The target is a phosphodiesterase from Geodermatophilaceae: MLVDGVLERGTGHAPFGVPWLDEPARDDVVVRISRSAGLPAPLPDVFGLAVRIPDGPVDLLLWATPIGPVVRFVPVPRRDAATAYTSIMGYRSDAGTLRLAALPDDGSARRFTMAAARGQGPWRPFGRLVLGAAREPVDPGVRFDAVGNPPHGLVPDGPLARFRARAYAAARRGRAAS

The starting design is a 77-residue minibinder: DELDFLKRELKTLVGIIYASAALHGNKELYDEAKEIYSKYEDKKSKGITISEVIDYLNELGSLLFFPHYNHGYDDYN

In silico complex, binder last:
Amino acid sequence: MLVDGVLERGTGHAPFGVPWLDEPARDDVVVRISRSAGLPAPLPDVFGLAVRIPDGPVDLLLWATPIGPVVRFVPVPRRDAATAYTSIMGYRSDAGTLRLAALPDDGSARRFTMAAARGQGPWRPFGRLVLGAAREPVDPGVRFDAVGNPPHGLVPDGPLARFRARAYAAARRGRAAS
Amino acid sequence: DELDFLKRELKTLVGIIYASAALHGNKELYDEAKEIYSKYEDKKSKGITISEVIDYLNELGSLLFFPHYNHGYDDYN
Repeated sequence: MLVDGVLERGTGHAPFGVPWLDEPARDDVVVRISRSAGLPAPLPDVFGLAVRIPDGPVDLLLWATPIGPVVRFVPVPRRDAATAYTSIMGYRSDAGTLRLAALPDDGSARRFTMAAARGQGPWRPFGRLVLGAAREPVDPGVRFDAVGNPPHGLVPDGPLARFRARAYAAARRGRAAS
Repeated sequence: DELDFLKRELKTLVGIIYASAALHGNKELYDEAKEIYSKYEDKKSKGITISEVIDYLNELGSLLFFPHYNHGYDDYN
């Protein structure tokens, strides 16, 4: 499902020391909420939350995970999209290796506190994401590439980033050829 | 506790992948998931750590996250 959204960042928090996280900005974004295994409701699935900031572009790709220190590194099945999402993939930065999260506000599937954490440390808020109107199959050409279009000052890192880079490139070429 | 939780999540995740493979006729996805699960089951029978279960969970999850194995980002639709 593809929807419009607004991402606000860079206000109301102590600095991270990372330009994109600390830069005050308000962006109109494109958001996809998806079932990664393509199973129909009401079957459980691994939900995905993809965000495109057109100016850049910047792509975030998050998946349903627990938020606790040890378990935040694993995808988990859920029955609905009102859950926490994390990048799983790490990002190198001037503030160390960070992971990004979208934490639901009071169980909402539409409002998220955006946060970053170093390793197993606390999730520190850096912004908010609010989802808007549905865009039922209006832009089938939207392609998200979290490795190729990272935030400024965050560098995709680790074996998952390398595998994702190859997979994303192949998928983008396939979509373009069709 | 956490180990038992992760084992249950792994079993659920592999079941989801098998269901996806069956629904979409994706034999390659099924065969890869089966191979990973078989290695996990063997390791589990010999004693497995939290870190090792997390590694298997991420290996299984990567089958859903890398479009090459699941026919690209079009599967997010």

The site is largely nonpolar, with arginines around it. Binder helix 1 lies along target Leu39, Pro44, Val71, Val76 and Pro77. Helix 3 meets target Phe73, Val74, Trp63 and Ile88, along with the helical stretch from Leu160 to Tyr168. Every structure and outcome here is predicted by computation, and none is measured. Each round makes substitutions in the baseline, the best binder so far, which is replaced only when a variant ranks better.

## Round 1: Positions 65 and 67

With Phe65→Ile and Pro67→Tyr, the design ranks about the same. In helix 3, the binder's Phe65 rests against target Trp63, Pro75 and Ile88, whereas the smaller Ile keeps only Trp63. Tyr67 gives up the proline's contacts with target Tyr168 and Ala171. The pose shifts, bringing binder Glu2 onto target Val70 and binder Leu6 onto target Val74, which may offset these losses.

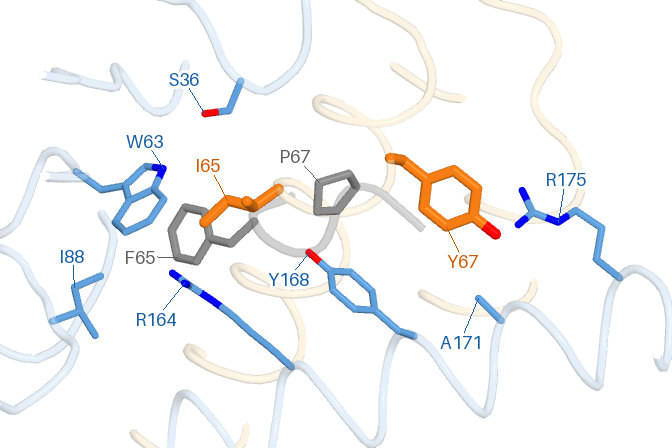
Phe65→Ile and Pro67→Tyr near target Trp63, Ile88 and Tyr168, with old side chains gray, new ones orange and target residues blue. In every panel, a dashed line is a polar contact in that particular model; the text goes by what most predictions agree on, which may be fewer bonds.

## Round 2: Positions 66 and 76

Phe66→Ile and Tyr76→Ala leave the ranking essentially unchanged. The binder's Phe66 spans target Leu160, Phe163, Arg164 and Ala167, but Ile only grazes Phe163. In the binder's tail, Ala76 loses the tyrosine's contact with target Ser34. As the pose moves, binder Gly72 gains a backbone hydrogen bond with target Ser36 and binder His24 leaves target Gly38. Neither aromatic ring appears essential in this setting.

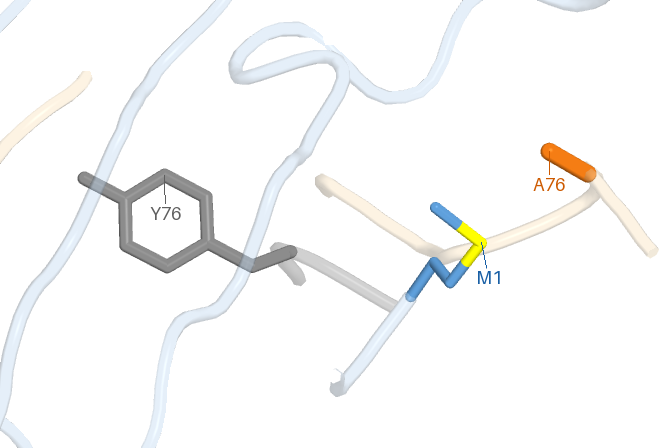
Tyr76→Ala with target Met1, the old binder laid onto the new pose.

## Round 3: Positions 66 and 77

The combination of Phe66→Glu and Asn77→Trp ranks level with the baseline. In a shifted pose, binder Glu66 retains contact with target Phe163 and Ala167 and forms a salt bridge with target Arg166, perhaps compensating for the lost ring. The binder's terminal Trp77, like the Asn before it, only brushes the target. The starting design remains the baseline.

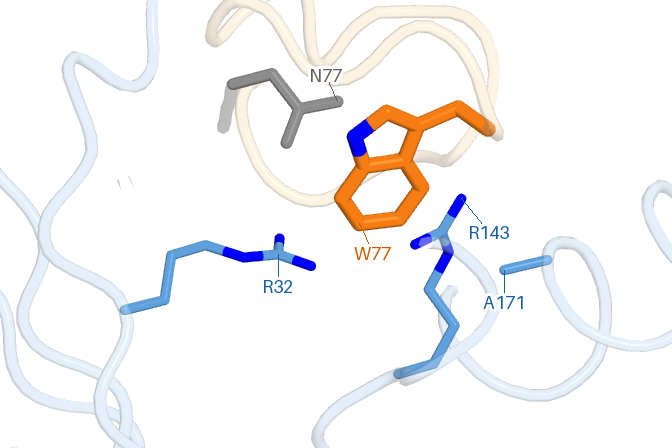
Asn77→Trp near target Arg32, Arg143 and Ala171, the old binder laid onto the new pose.

## Round 4: Positions 9 and 66

Glu9→Leu with Phe66→Tyr ranks better, and both are carried forward. In helix 1, binder Glu9 touches target Val76, while Leu reaches Val74 as well. A hydrocarbon side chain plausibly suits these valines better than a carboxylate, which is costly to strip of water. Binder Tyr66 keeps only target Ala167 from its former patch, and a shift brings binder Glu2 onto target Val70. The contacts point toward Leu9, although its contribution is not isolated.

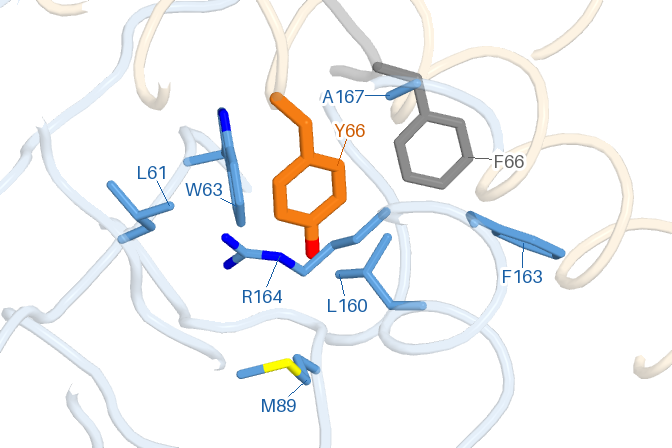
Phe66→Tyr near target Leu160, Phe163, Arg164 and Ala167.

## Round 5: Positions 57 and 70

Leu57→Asn and Asn70→Gln give a variant that ranks better and becomes the baseline. Both lie in helix 3. Binder Asn57 touches target Val74 just as Leu did, so its contacts suggest no obvious advantage. Binder Gln70, one methylene longer than Asn, reaches target Ser36 from a position that had no stable partner. The pose also adjusts, setting binder Tyr76 against target Arg32. These additions may account for the gain.

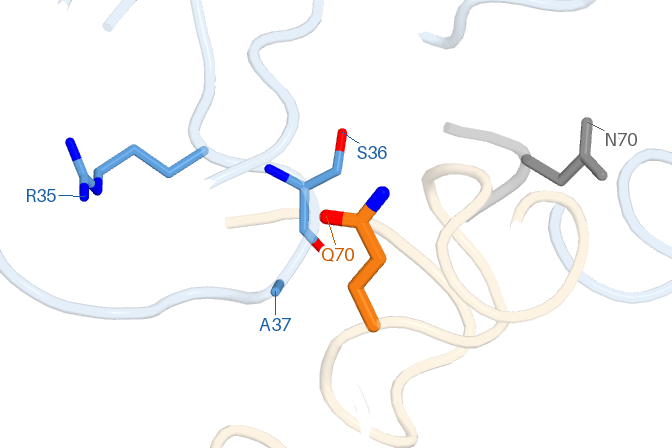
Asn70→Gln near target Arg35, Ser36 and Ala37, the old binder laid onto the new pose.

## Round 6: Positions 13 and 19

After Leu13→Val and Ala19→Val, the design ranks worse. The binder's Leu13 lightly touches target Val46 and Pro75, while Val13 meets Pro77 in a shifted pose. Binder position 19 stays against target Leu39. The contacts do not explain the decline, though β-branched valine favors a helix less than Leu or Ala and may unsettle helix 1.

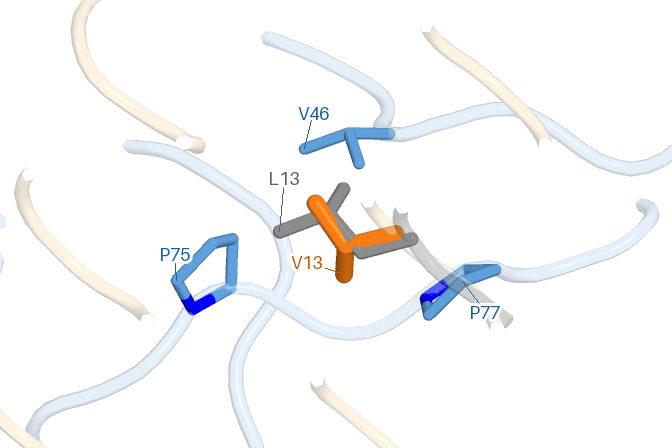
Leu13→Val near target Val46, Pro75 and Pro77.

## Round 7: Positions 6 and 76

A variant carrying Leu6→Ala and Tyr76→Asn ranks far worse. Shortening binder Leu6 removes its contact with target Val74, and binder Asn76 loses the tyrosine's hold on target Arg32. In the altered pose, binder Leu9 leaves target Pro77, and new contacts with target Val70 and Phe163 evidently fail to compensate. Since Ala was tolerated at position 76 in round 2, losing Leu6 is the likelier cause, though the baseline has changed since then.

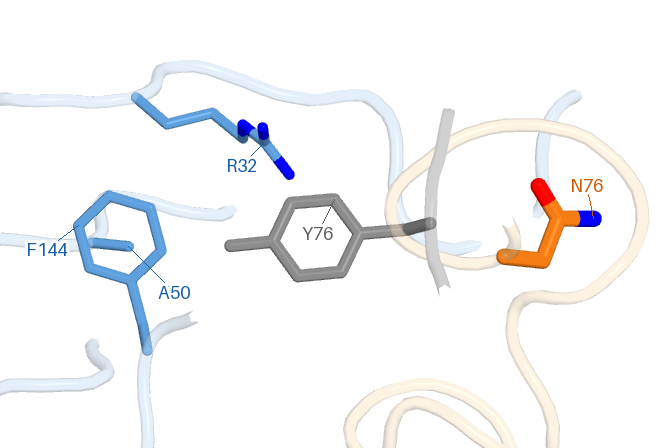
Tyr76→Asn near target Arg32, Ala50 and Phe144.

## Round 8: Positions 5 and 58

When Phe5→Glu is paired with Asn58→Gln, the design ranks better, and both enter the baseline. Binder Gln58 preserves the hydrogen bond to the backbone of target Phe73, and its extra length reaches target Ile88. Binder Glu5 only skims target Val71, where Phe made firm contact, so that ring seems dispensable.

The pose changes too. Binder Leu23 and Tyr69 gain target Leu39 and Leu61, respectively, while binder Leu9 and Tyr76 lose target Pro77 and Arg32. The benefit may come from Gln58 or from this broader resettling.

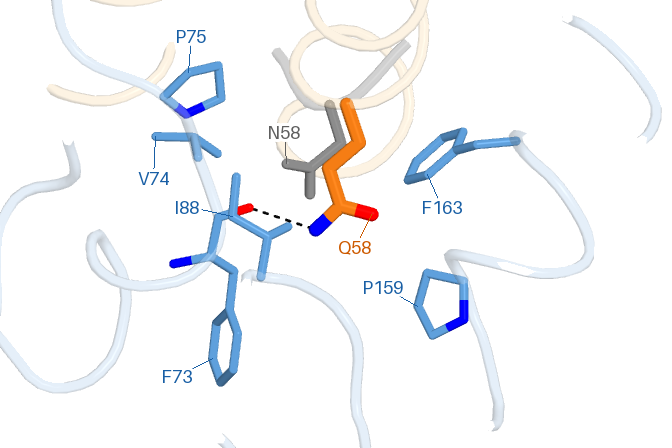
Asn58→Gln near target Phe73, Val74, Pro75 and Ile88.

## Round 9: Positions 64 and 69

Leu64→Glu together with Tyr69→Trp ranks far worse. In the baseline, binder Leu64 lies against target Ser36 and Ala37, and binder Tyr69 against target Leu61. The variant cannot be placed reliably on the target, so its contacts are unknown. Burying a charge at 64 or fitting a larger ring at 69 could each disrupt helix 3's fit.

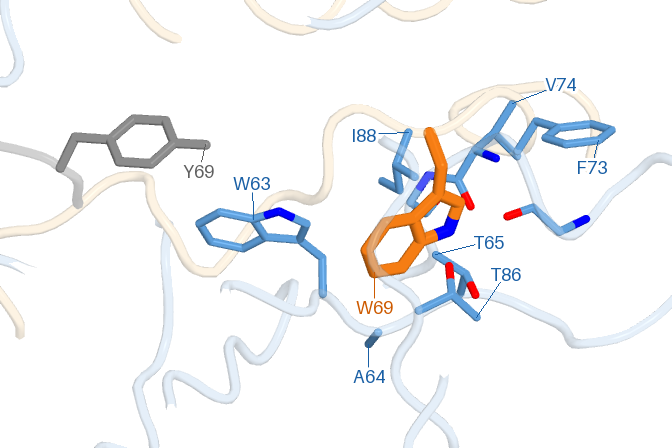
Tyr69→Trp near target Trp63, Pro75 and Ile88, the variant laid onto the earlier design's pose.

## Round 10: Positions 28 and 54

With Glu28→Ile and Ile54→Leu, the design ranks worse. In helix 2, binder Ile28 loses the glutamate's faint contact with target Arg173 and Gly174. Binder Leu54 keeps target Phe73 but loses Val74. Binder Leu6 also trades target Val74 for Val70, and binder Gln58 loses its hydrogen bond to target Phe73. Ile and Leu are isomers, so this loosening suggests that shape matters at 54, although Ile28 may contribute.

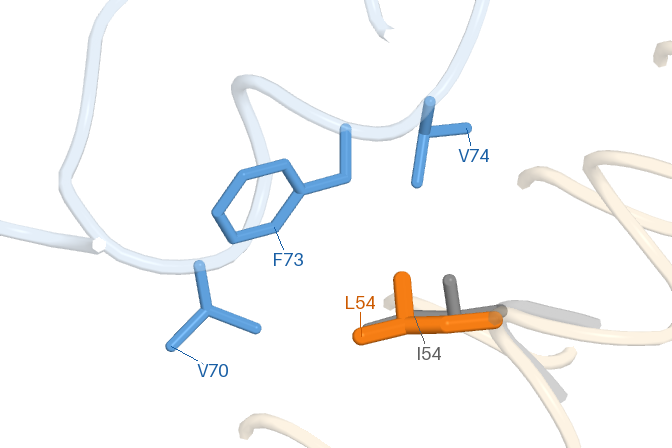
Ile54→Leu near target Val70, Phe73 and Val74.

## Round 11: Positions 26 and 58

The pair Asn26→Lys and Gln58→Trp ranks worse than the baseline. Binder position 26, in a loop, has no lasting target contact with either side chain. Binder Trp58 retains the hydrogen bond to target Phe73 and the contact with Ile88, adding Leu160 and Phe163. However, the pose moves, pulling binder Phe65 off target Ile88 and binder Tyr66 off target Ala167. The bulky indole may gain its contacts at its neighbors' expense.

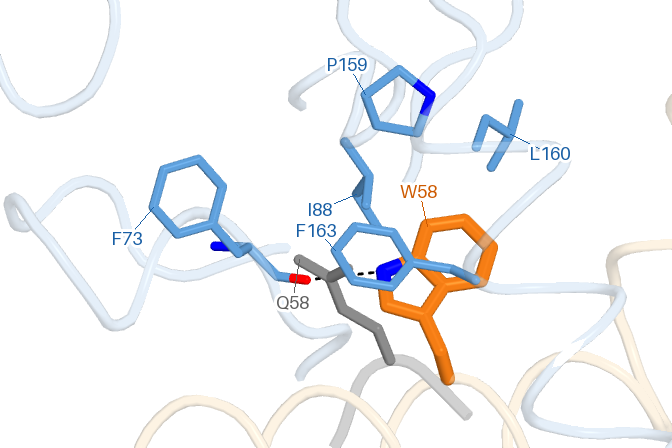
Gln58→Trp near target Phe73, Ile88, Leu160 and Phe163.

## Round 12: Positions 16 and 57

Introducing Ile16→Glu and Asn57→Leu makes the design rank far worse. The binder's Ile16 sits among target Leu39, Pro44 and Pro77. Glu loses Pro44 and brings its negative charge close to target Asp45. Binder Leu6 also leaves target Val71 and Val74, and binder Thr12 leaves target Pro77. Binder Leu57 still touches target Val74. Charge repulsion in a nonpolar patch is the likely problem, but reversing the round 5 substitution may also cost something.

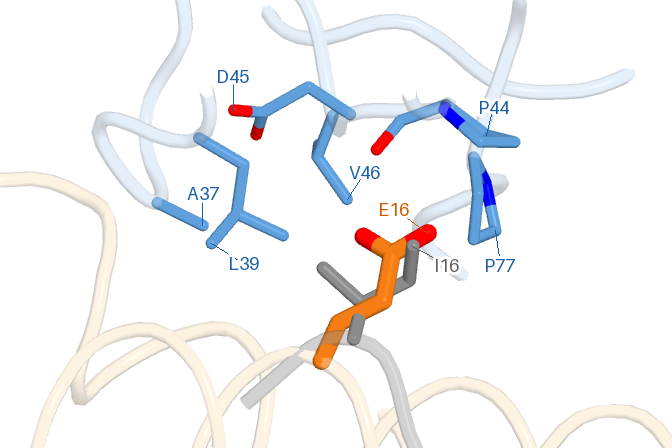
Ile16→Glu near target Leu39, Pro44, Asp45 and Pro77.

## Round 13: Positions 26 and 63

Asn26→Asp and Leu63→Gly yield a design that ranks far worse. No dependable pose emerges, yet neither original binder residue has a steady partner on the target, so lost contacts offer no explanation. Glycine may destabilize helix 3 just before binder Leu64 and Phe65. Asn26 may also matter to its loop, since both variants that replace it rank worse.

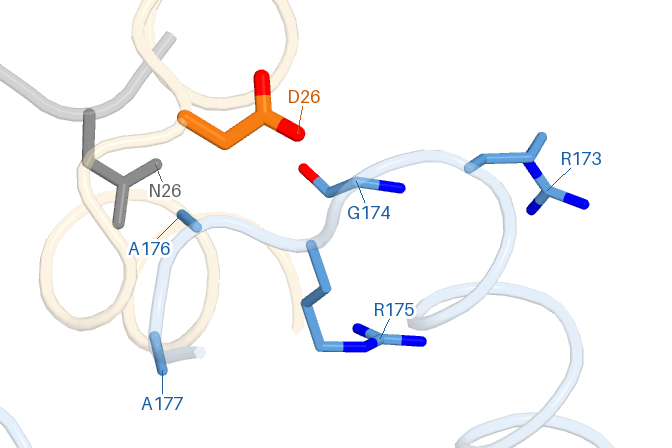
Asn26→Asp near target Arg173, Gly174 and Arg175, the variant laid onto the earlier design's pose.

## Round 14: Positions 19 and 74

The ranking hardly moves with Ala19→Met and Asp74→Glu. Binder Met19 touches the same target Leu39 as Ala, so this position appears to have room for a longer, unbranched side chain. In the binder's tail, Glu74 exchanges the aspartate's salt bridge with target Arg32 for simple contact and a hydrogen bond to the backbone of target Met1. The trade seems even, and neither substitution is kept.

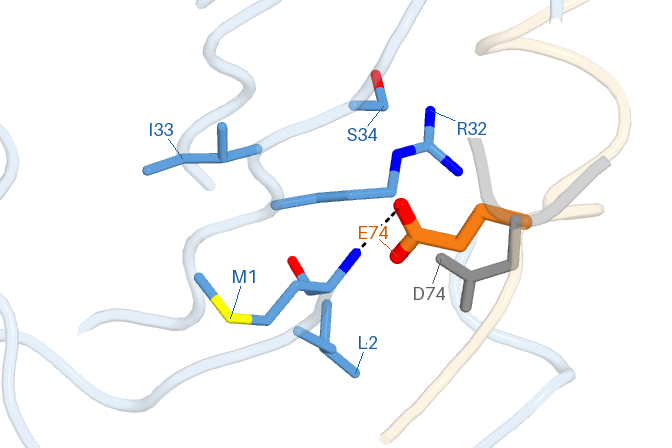
Asp74→Glu near target Met1, Arg32 and Ser34.

## Round 15: Positions 59 and 73

Glu59→Val combined with Tyr73→Glu ranks about the same, leaving the baseline in place. Binder Val59 loses the glutamate's contact with target Phe163 and its salt bridge with Arg166. Binder Tyr73 only grazes target Arg32 and Ser34, whereas Glu73 forms a hydrogen bond to Arg32 through its own backbone in a shifted pose. Either the salt bridge contributes little or the new bond offsets its loss.

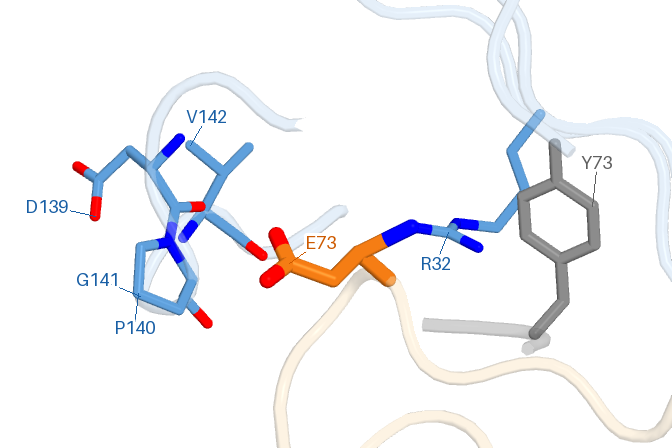
Tyr73→Glu near target Arg32, Asp139 and Val142, the old binder laid onto the new pose.

## Round 16: Positions 32 and 64

With Glu32→Asn and Leu64→Tyr, the design ranks far worse. Neutral Asn32 in binder helix 2 loses the salt bridge with target Arg173. Binder Tyr64 loses target Ala37 and scarcely reaches Ser36. The pose shifts, breaking binder His24's hydrogen bond to target Gly38 and separating binder Phe65 and Tyr66 from target Ile88 and Ala167. Together with round 9, this suggests that position 64 needs a moderately sized nonpolar side chain, though neither round tests it alone.

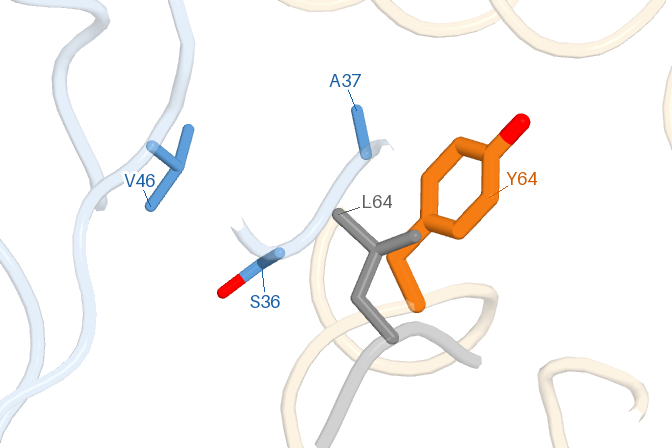
Leu64→Tyr near target Ser36, Ala37 and Val46.

## What the target favors

The best design overall comes from round 8: DELDELKRLLKTLVGIIYASAALHGNKELYDEAKEIYSKYEDKKSKGITISEVIDYNQELGSLLFYPHYQHGYDDYN

It carries Phe5→Glu, Glu9→Leu, Leu57→Asn, Asn58→Gln, Phe66→Tyr and Asn70→Gln. It ranks far better than the start, and its interface is predicted with confidence.

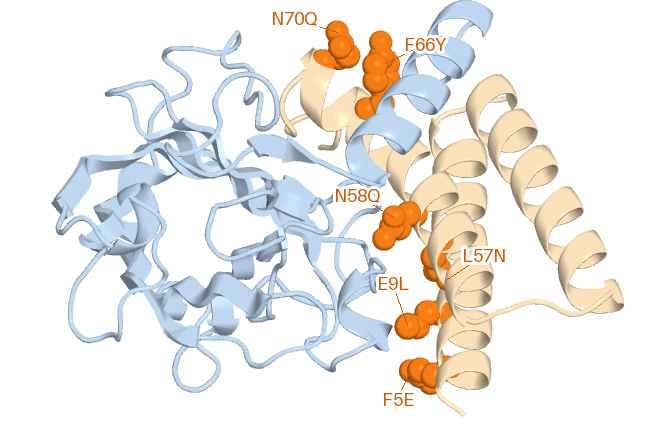
The final complex, with the target pale blue, the binder pale orange and side chains that differ from the start as orange spheres.

Because substitutions come in pairs, the preferences of single positions are inferences. The predictions favor aliphatic side chains along binder helix 1: Leu6 and Leu9 around target Val74, Leu13 against target Pro75, and Ile16 among target Leu39, Pro44 and Pro77. In helix 3, they favor Ile54 beside target Phe73 and Val74, Leu64 against target Ser36 and Ala37, and Gln58, which bonds to the target's Phe73 backbone while reaching Ile88.

Binder Phe65 covers target Trp63, Pro75 and Ile88, although Ile is tolerated there, and position 66 accepts varied side chains. Acidic binder residues 32, 59 and 74 pair with target Arg173, Arg166 and Arg32, respectively, with the latter two bridges appearing replaceable.

The predictions argue against shortening binder Leu6, placing negative charge at 16 beside target Asp45, adding bulk at 58, introducing charge or a large ring at 64, and putting glycine at 63 within helix 3.